Antibody Fv edits against an Azospirillum helix-turn-helix protein

The target is a helix-turn-helix domain-containing protein from Azospirillum, or possibly one domain of it: MGDSANGRGGKPHGEALADDMLEGAEQIGAFMGLKPRQVYHLQDKLPVFQIGAKLFARKSTIVRWIAEQEGRAAQ

The starting Fv, numbered sequentially along each chain: VH: QVQLVQSGAEMKKPGASVKVSCKASGYTFTDYRMHWVRQAPGQGLEWMGWISPYNGNTNYAQKFQDWVTMTRDTSINTAYMELRLRSDDTAVYYCARLVPPDPDDDDSDWGQGTLVTVSS VL: DIQMTQSPSFLSASVGDRVTITCRASQGIEKYLAWYQQKPGKAPKLLIYAASKLARGVPSRFGGSGSGTEFTLTISSLQPEDFATYYCQQLHDYPLTFGPGTKVEIK

Predicted structure:
């Protein structure tokens, strides 16, 4: 049974790291509504990190980052 | 259309340094890491490292760590690769975007190359 | 470092032939593999990324497959303009190593 709600975005508290982690540009892109190529293009501006050359991101970090972008744009 | 235009050929002696420039146009310079790749005459391709024009961070191949310095000037959309030369550093040096190309800017992901010749 | 090998080092084929080039990685790289075409005196041109995805503007006769440690580039019907050297590159771990190249000549 899948316990995580698909499409809700990251959950910053009460979850194991494995449930909060996105691996690779495809998973990151699917979570953010971006194509994998866009994730690669924007990697230095997105809240992603690398192990080797492979991209990772936490869902919770992405959600917080998006909130920051929304607040900045409202100003 | 994307263009990466590099500085011209250089002839140097061992122990000198060379600074190759790569001027970008046709895309947002700060959105993409700039990679440097070299190719010795008649040989294959060798990755040297990248620089992020956004924040200036670099990642060098271990082989070049003490020899190369990559910089950029975002006011003129230009990346630089400076190398302290040894006798075996004769090669064509390329700047490149190595991420998959965007469908809207597919004209060039590589500069034309800069031949650096090192001779005693 | 991840070593990349290619086979064959050299091949000669006729226009219309199906050509297959193999690239092997010394350890698993998932699908983080690109293929490039390089003609004499020119910069490399991206053909395939993510092992199997065709880059924009690349003819559909080019195809890529594989994952892990073994990868292939296929040209389904060789054309005169396909005379070039082909390189694979892994994008899984730094340094981002290239294969040694495969030179394709037209008979």
């Amino acid at each position: 049974m899948g316990d995580s709600a698909n499409g809700r975005g990251g959950k910053p508290h009460g979850e194991a790291l494995a449930d909060d982690m996105l691996e690779g540009a495809e998973q990151i892109g699917a979570f953010m509504g971006l194509k994998p190529r866009q994730v690669y293009h924007l990697q230095d501006k997105l809240p992603v990190f690398q192990i080797g050359a492979k991209l990772f991101a936490r869902k919770s970090t992405i959600v917080r980052w998006i909130a920051e972008q929304e607040g900045r744009a409202a100003q | 259309q994307v263009q990466l235009v590099q500085s011209g050929a250089e002839m140097k002696k061992p122990g000198a340094s060379v600074k190759v420039s790569c001027k970008a146009s046709g895309y947002t310079f700060t959105d993409y890491r700039m990679h440097w790749v070299r190719q010795a005459p008649g040989q294959g391709l060798e990755w040297m490292g990248w620089i992020s024009p956004y924040n200036g961070n670099t990642n060098y191949a271990q082989k070049f760590q003490d020899w190369v310095t990559m910089t950029r000037d975002t006011s003129i959309n230009t990346a630089y690769m400076e190398l302290r030369l040894r006798s075996d550093d004769t090669a064509v040096y390329y700047c490149a975007r190595l991420v998959p190309p965007d469908p809207d800017d597919d004209d060039s992901d590589w500069g034309q190359g800069t031949l650096v010749t090192v001779s005693s | 470092d991840i070593q990349m090998t290619q086979s064959p080092s050299f091949l000669s084929a006729s226009v219309g032939d199906r050509v297959t080039i193999t690239c092997r990685a010394s350890q698993g790289i998932e699908k983080y593999l690109a293929w490039y075409q390089q003609k004499p005196g020119k910069a490399p041109k991206l053909l395939i990324y993510a092992a199997s995805k065709l880059a924009r503007g690349v003819p559909s006769r080019f195809g890529g497959s594989g994952s892990g440690t073994e990868f292939t580039l296929t040209i389904s019907s060789l054309q005169p303009e396909d005379f070039a050297t082909y390189y694979c590159q892994q994008l899984h771990d730094y340094p981002l190593t290239f294969g040694p190249g495969t030179k394709v000549e037209i008979k």

All structures and binding outcomes here are computed predictions, with no affinity measurements behind them.

Trial 1. Heavy p.Asp31Ser with light p.Tyr32Trp is predicted to weaken binding. In the starting design, heavy Asp31 in CDR-H1 forms a salt bridge with target Lys45, and light Tyr32 in CDR-L1 rests against target Lys54. Serine removes the charge and tryptophan needs more room, so either could be responsible. The variant cannot be placed reliably on the target, and the starting design remains the baseline.

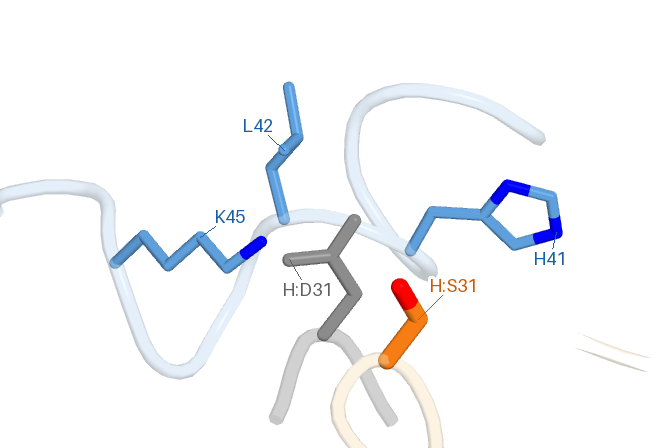
Heavy p.Asp31Ser, with the old side chain in gray, the new one in orange, and target His41, Leu42 and Lys45 in blue. These views use one predicted model apiece and draw its polar contacts as dashes; the text counts only contacts that most of the models share.

Trial 2. Heavy p.Asp31Glu with light p.His92Phe is predicted to strengthen binding, and both edits enter the baseline. Heavy Glu31 keeps the negative charge but trades the salt bridge for glancing contact with target His41, Leu42 and Lys45. Light Phe92 in CDR-L3 retains the backbone-to-backbone hydrogen bond that histidine made with target Ala53. In CDR-H3, heavy Asp102 now packs against target Tyr40, while heavy Pro103 leaves target Arg37. These contacts do not clearly explain the gain.

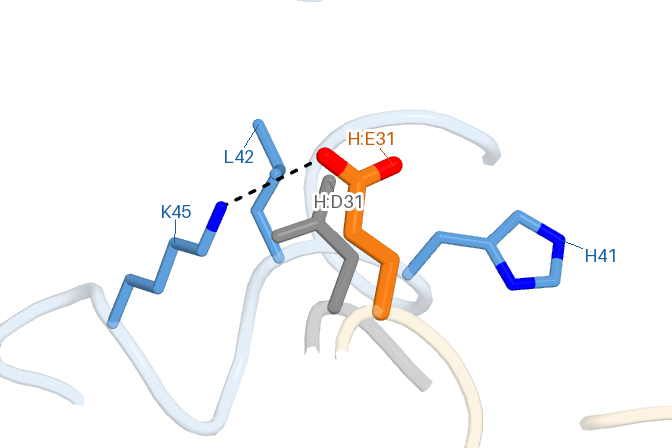
Heavy p.Asp31Glu beside target His41, Leu42 and Lys45.

Trial 3. With heavy p.Asp104Tyr and light p.Asp93Arg, the prediction is weaker binding, so the baseline stays. Heavy Asp104 only brushes target Arg37, and light Asp93 lies against the target loop at Gly52. Both edits replace a small acid with something bulky, which may suit neither the positive arginine nor the close approach to the loop. No dependable pose emerges to test that idea.

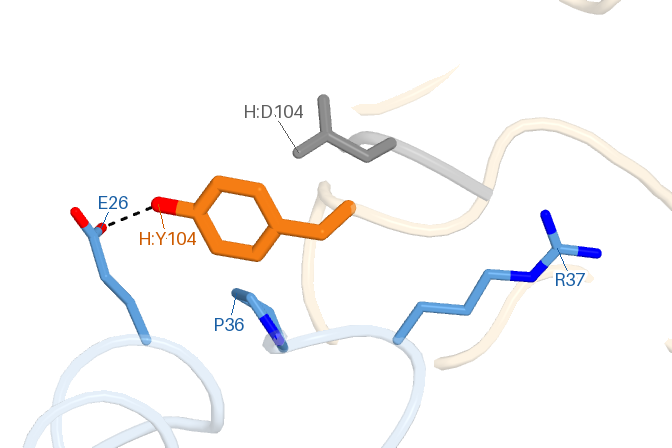
Heavy p.Asp104Tyr with target Glu26, Pro36 and Arg37.

Trial 4. Heavy p.Asn55Lys and light p.Phe92Lys together are predicted to weaken binding and are dropped. Heavy Asn55 in CDR-H2 grazes target Asp44, so a lysine there could in principle find an opposite charge, but the modelled complex is too uncertain to show one. Lysine can still supply the backbone bond from light position 92 to target Ala53. Added positive charge may be unwelcome near a surface carrying target Lys45 and Lys54.

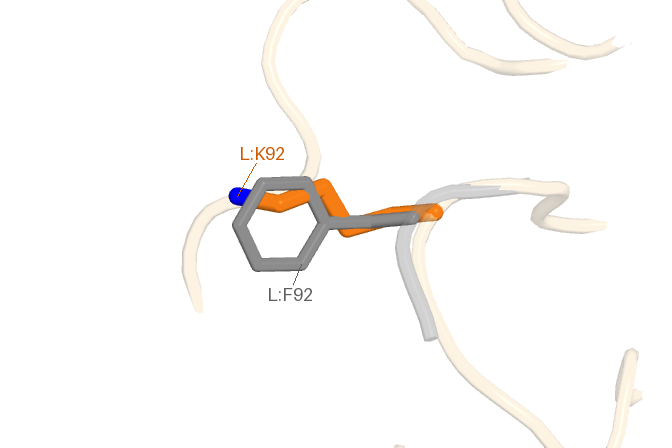
Light p.Phe92Lys, with no target residue near enough to be drawn.

Trial 5. Combining light p.Tyr32Lys with light p.Phe92Tyr weakens predicted binding, and neither is kept. The first edit replaces the ring lying against target Lys54 with a like charge. The second merely adds a hydroxyl to the residue whose backbone binds target Ala53. Repulsion between the lysines is the more obvious suspect, although the variant's placement is unresolved.

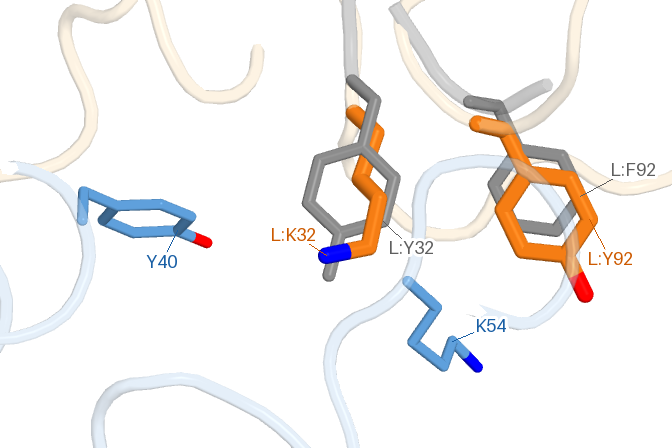
Light p.Phe92Tyr and p.Tyr32Lys with target Tyr40 and Lys54.

Trial 6. Heavy p.Pro103Ala with heavy p.Ser108Gly is predicted to strengthen binding, making this the new baseline. Neither original CDR-H3 residue has a lasting contact with the target at this point. Heavy Ala103 now lightly touches target Pro36 and Tyr40, while heavy Gly108 still has no steady partner. Both edits loosen the backbone and may help the loop settle against the target helix, but the contacts alone explain little.

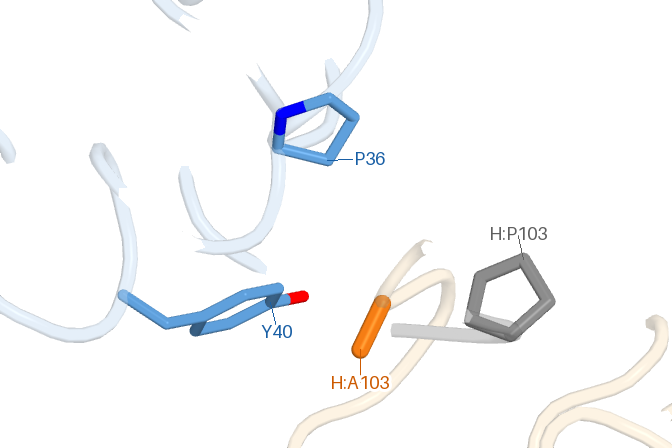
Heavy p.Pro103Ala next to target Pro36 and Tyr40.

Trial 7. Heavy p.Tyr54Trp plus heavy p.Asp105Ser is expected to weaken binding, leaving the baseline as it is. Heavy Trp54 in CDR-H2 covers target Asp44 and Lys45 just as tyrosine did. Heavy Ser105 still packs against target Arg37 but cannot make the aspartate's salt bridge. Heavy Pro101 gains contact with target Ala53. The missing charge pair may contribute to the loss, though a cost from the larger ring cannot be excluded.

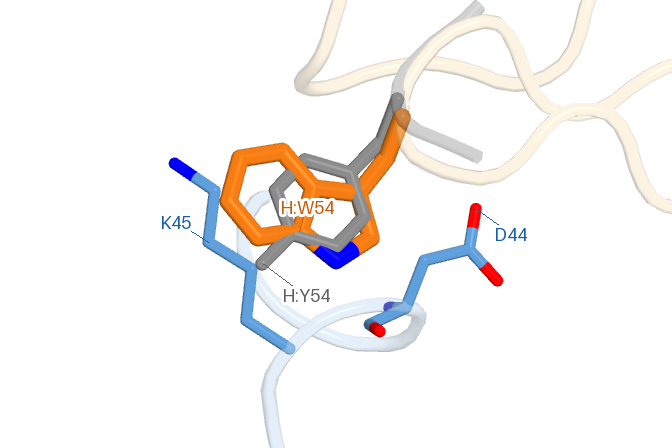
Heavy p.Tyr54Trp with target Asp44 and Lys45.

Trial 8. Heavy p.Arg33Trp with heavy p.Tyr54Trp is predicted to weaken binding sharply and is discarded. Heavy Arg33 in CDR-H1 hydrogen-bonds to target Gln43 and Gln50, packs on Gln43, and forms a salt bridge with target Asp44. Tryptophan cannot reproduce that charged network, and no credible pose remains. Since heavy Trp54 still allowed one in trial 7, losing the arginine is the likelier cause.

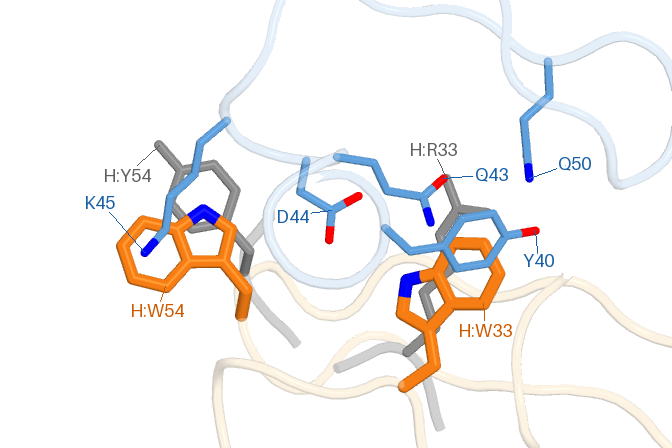
Heavy p.Arg33Trp and p.Tyr54Trp with target Tyr40, Gln43, Asp44, Lys45 and Gln50.

Trial 9. For heavy p.Arg33Lys with light p.Tyr94Glu, predicted binding is much weaker, and the baseline holds. Lysine keeps the positive charge but lacks arginine's broad, flat group of hydrogen-bond donors. Light Tyr94 in CDR-L3 hydrogen-bonds to target Gln50 and lies over target Gly52 and Ala53, a surface that glutamate is poorly shaped to cover. Both edits alter partners of Gln50, which may be why the variant finds no clear position.

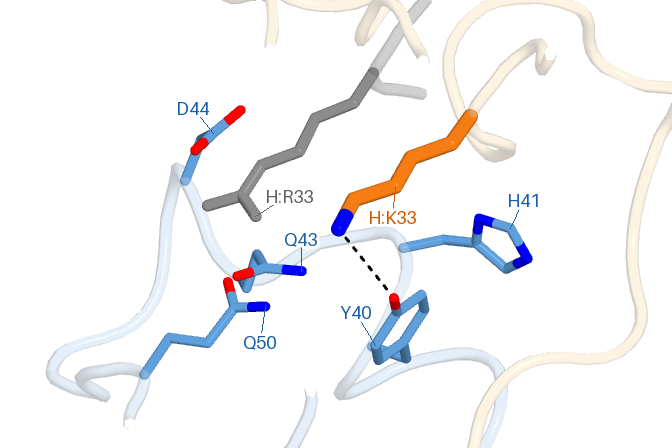
Heavy p.Arg33Lys with target Tyr40, His41, Gln43, Asp44 and Gln50.

Trial 10. Heavy p.Ala103Leu with light p.Phe92Met is predicted to weaken binding greatly, so the pair is set aside. Heavy Ala103 just reaches target Pro36 and Tyr40, and a branched leucine may crowd that helix. Methionine leaves intact the backbone groups that light position 92 uses to bind target Ala53. Crowding is therefore a reasonable guess, but there is no trustworthy pose to confirm it.

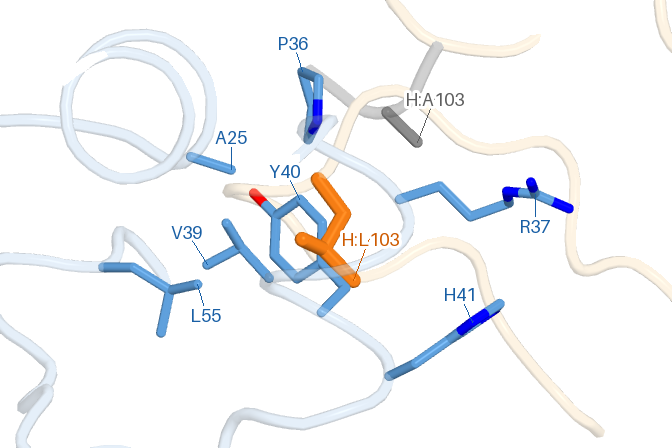
Heavy p.Ala103Leu laid onto the baseline pose, with target residues including Pro36, Arg37, Tyr40 and His41.

Trial 11. Pairing heavy p.Arg33Tyr with light p.Tyr32Arg greatly weakens predicted binding, and the baseline is retained. Tyrosine at heavy 33 can hydrogen-bond but offers no charge to target Asp44. Arginine at light 32 puts a positive group where a ring met target Lys54. Either mismatch could account for a complex that cannot be modelled with confidence.

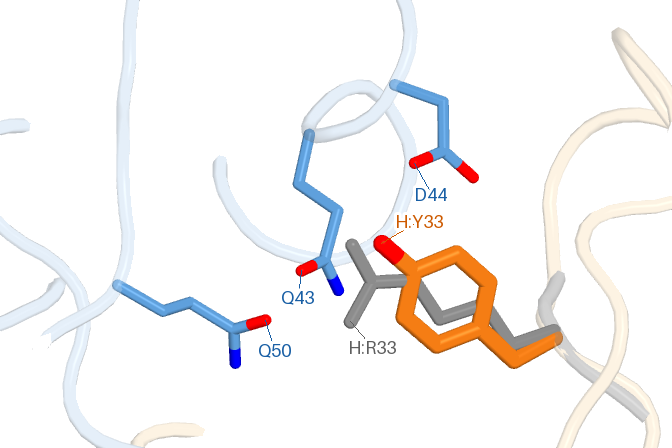
Heavy p.Arg33Tyr laid onto the baseline pose, with target Gln43, Asp44 and Gln50.

Trial 12. Heavy p.Tyr32Phe and light p.Tyr94Leu are predicted to weaken binding substantially and are not carried forward. Heavy Tyr32 in CDR-H1 packs against and hydrogen-bonds to target His41, and phenylalanine keeps its ring without the hydroxyl. Leucine at light 94 can neither hydrogen-bond to target Gln50 nor lay a flat face over Gly52 and Ala53. The pose is uncertain, but together with trial 9 this suggests that light Tyr94 matters.

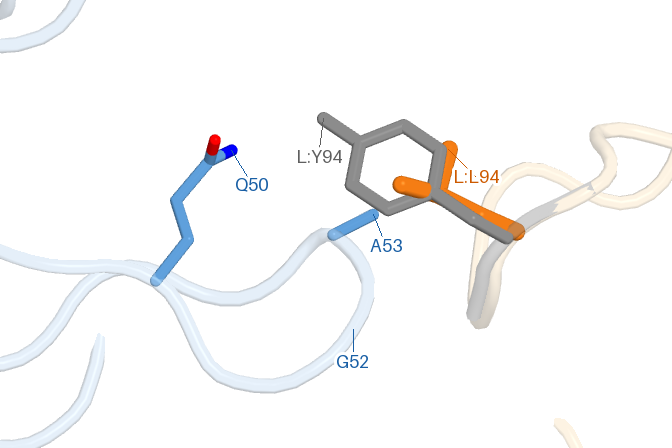
Light p.Tyr94Leu with target Gln50, Gly52 and Ala53.

Trial 13. Heavy p.Asn55Tyr with light p.Tyr32Glu gives far weaker predicted binding, so nothing changes in the baseline. Heavy 55 gains bulk at the edge of target Asp44. Light Glu32 might seem a natural partner for target Lys54, yet no convincing pose results. Light Glu30 already pairs with that lysine in the starting design, so a ring may be more useful here than another acid.

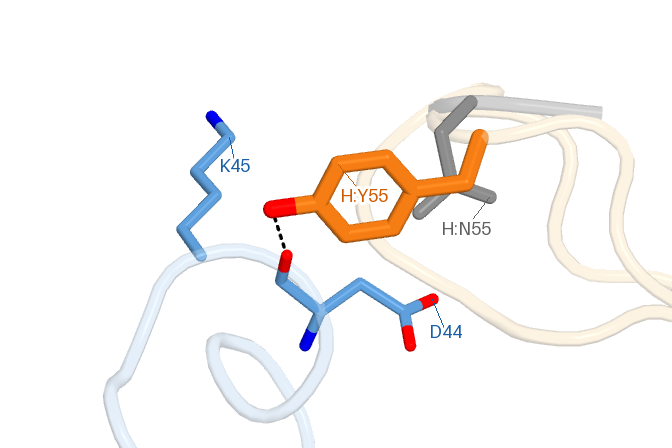
Heavy p.Asn55Tyr near target Asp44 and Lys45.

Trial 14. Heavy p.Tyr54Thr with heavy p.Asn55Asp is predicted to weaken binding severely and is rejected. Threonine is too short to replace the ring across target Asp44 and Lys45, and aspartate brings a negative charge toward Asp44. Lost packing and repulsion are both plausible, but the variant's position is too doubtful to tell them apart.

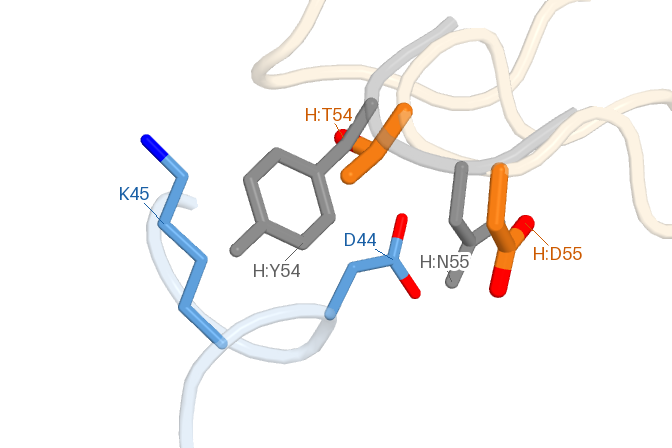
Heavy p.Tyr54Thr and p.Asn55Asp with target Asp44 and Lys45.

Trial 15. With heavy p.Arg33Ile and heavy p.Asp107Asn, binding is predicted to weaken steeply, and the baseline stands. Isoleucine offers nothing polar to target Gln43, Asp44 or Gln50. The CDR-H3 edit neutralizes an acid that only skims target Arg37. As with every other replacement of heavy Arg33, no reliable complex appears, which points to the arginine even though it is never changed alone.

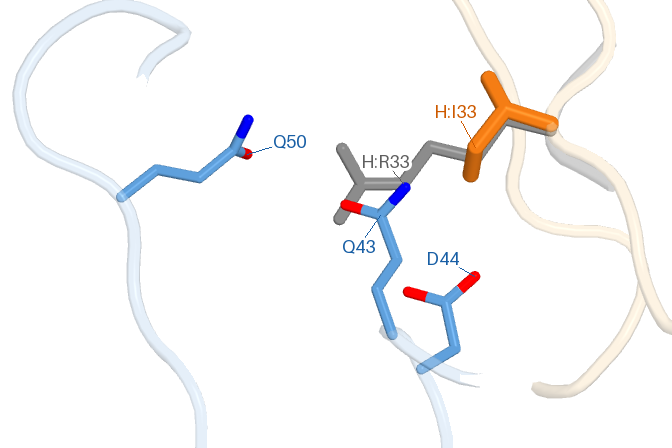
Heavy p.Arg33Ile laid onto the baseline pose, with target Gln43, Asp44 and Gln50.

Trial 16. Heavy p.Tyr32Gly with light p.Phe92Met is predicted to strengthen binding greatly, and both join the baseline. Heavy Gly32 gives up the ring's packing on target His41 and makes a backbone-to-backbone hydrogen bond with it instead. Heavy Glu31 gains packing against target Leu42, and light Met92 keeps the backbone bond to target Ala53. Removing the ring may let CDR-H1 sit closer to the helix, which phenylalanine in trial 12 would not allow. The credit cannot be split, but methionine's presence here makes heavy Leu103 the stronger suspect in trial 10.

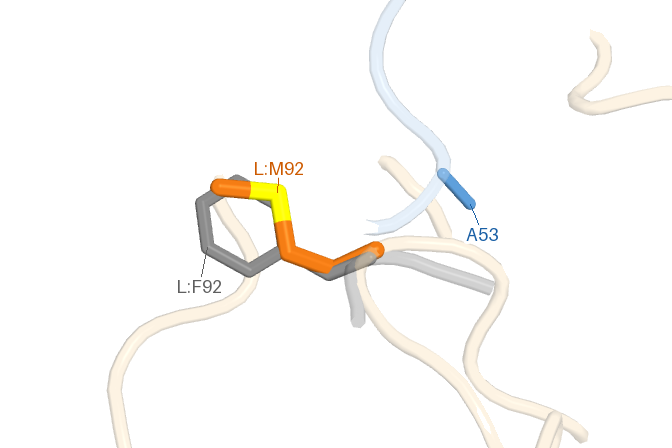
Light p.Phe92Met beside target Ala53.

Trial 17. Heavy p.Val99Asn with light p.Tyr32Phe is predicted to leave binding about the same, so the baseline is kept. Heavy 99 in CDR-H3 has no steady target contact either way. Light Phe32 packs against target Lys54 as tyrosine did, suggesting that the hydroxyl is dispensable. Heavy Asp105 loses its packing and salt bridge with target Arg37, while heavy Asp104 gains packing on target Pro36 and a hydrogen bond to the Arg37 backbone. These shifts may offset each other.

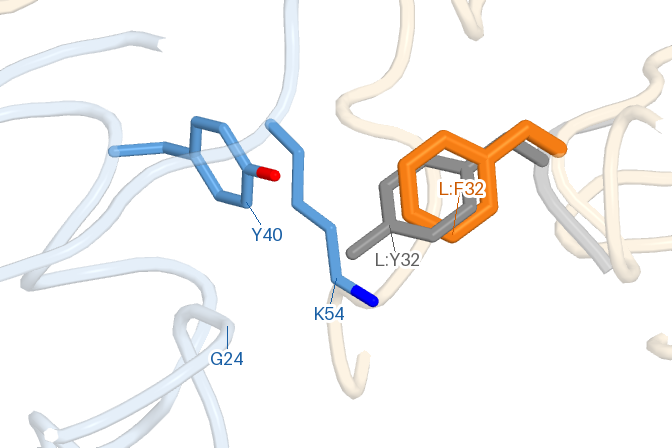
Light p.Tyr32Phe with target Gly24, Tyr40 and Lys54.

The best design overall comes from trial 16 and carries heavy p.Asp31Glu, p.Tyr32Gly, p.Pro103Ala and p.Ser108Gly, plus light p.His92Met. It is predicted to bind far more strongly than the start, with moderate confidence in the modelled interface.

Its sequence is: VH: QVQLVQSGAEMKKPGASVKVSCKASGYTFTEGRMHWVRQAPGQGLEWMGWISPYNGNTNYAQKFQDWVTMTRDTSINTAYMELRLRSDDTAVYYCARLVPPDADDDDGDWGQGTLVTVSS VL: DIQMTQSPSFLSASVGDRVTITCRASQGIEKYLAWYQQKPGKAPKLLIYAASKLARGVPSRFGGSGSGTEFTLTISSLQPEDFATYYCQQLMDYPLTFGPGTKVEIK

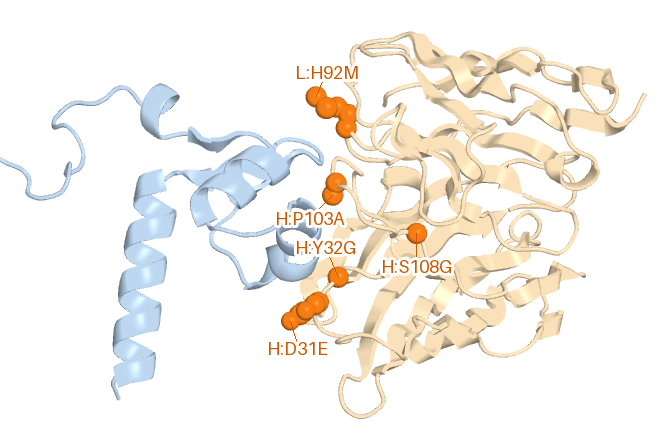
The final complex, with the target pale blue, the binder pale orange, and side chains that differ from the start as orange spheres.

At the center of this site, the predictions favor heavy Arg33, linking target Gln43, Asp44 and Gln50, and light Tyr94, which also binds Gln50 and covers Gly52 and Ala53. Heavy Ser52 adds a hydrogen bond to target Asp44, and heavy Tyr54 supplies a ring across Asp44 and Lys45.

Along the target helix, the favored pattern combines acids with small residues. In the final model, heavy Glu31 forms a salt bridge with target Lys45, heavy Gly32 binds the His41 backbone, and heavy Arg97 and Asp107 also hydrogen-bond to His41. Heavy Pro100 and Asp102 meet target Tyr40, and heavy Asp105 pairs with Arg37, with small residues at heavy 103 and 108. On the light side, target Lys54 suits an acid at position 30 and tyrosine or phenylalanine at 32. Light 92 binds target Ala53 through its backbone, with methionine in the best design.

Because every trial combines edits, the warnings are inferences. The predictions argue against replacing heavy Arg33, even with lysine, or giving up light Tyr94 or heavy Tyr54. They also disfavor a charge or tryptophan at light 32, charge or bulk at heavy 55, leucine at heavy 103, and removing the acids that face target Arg37.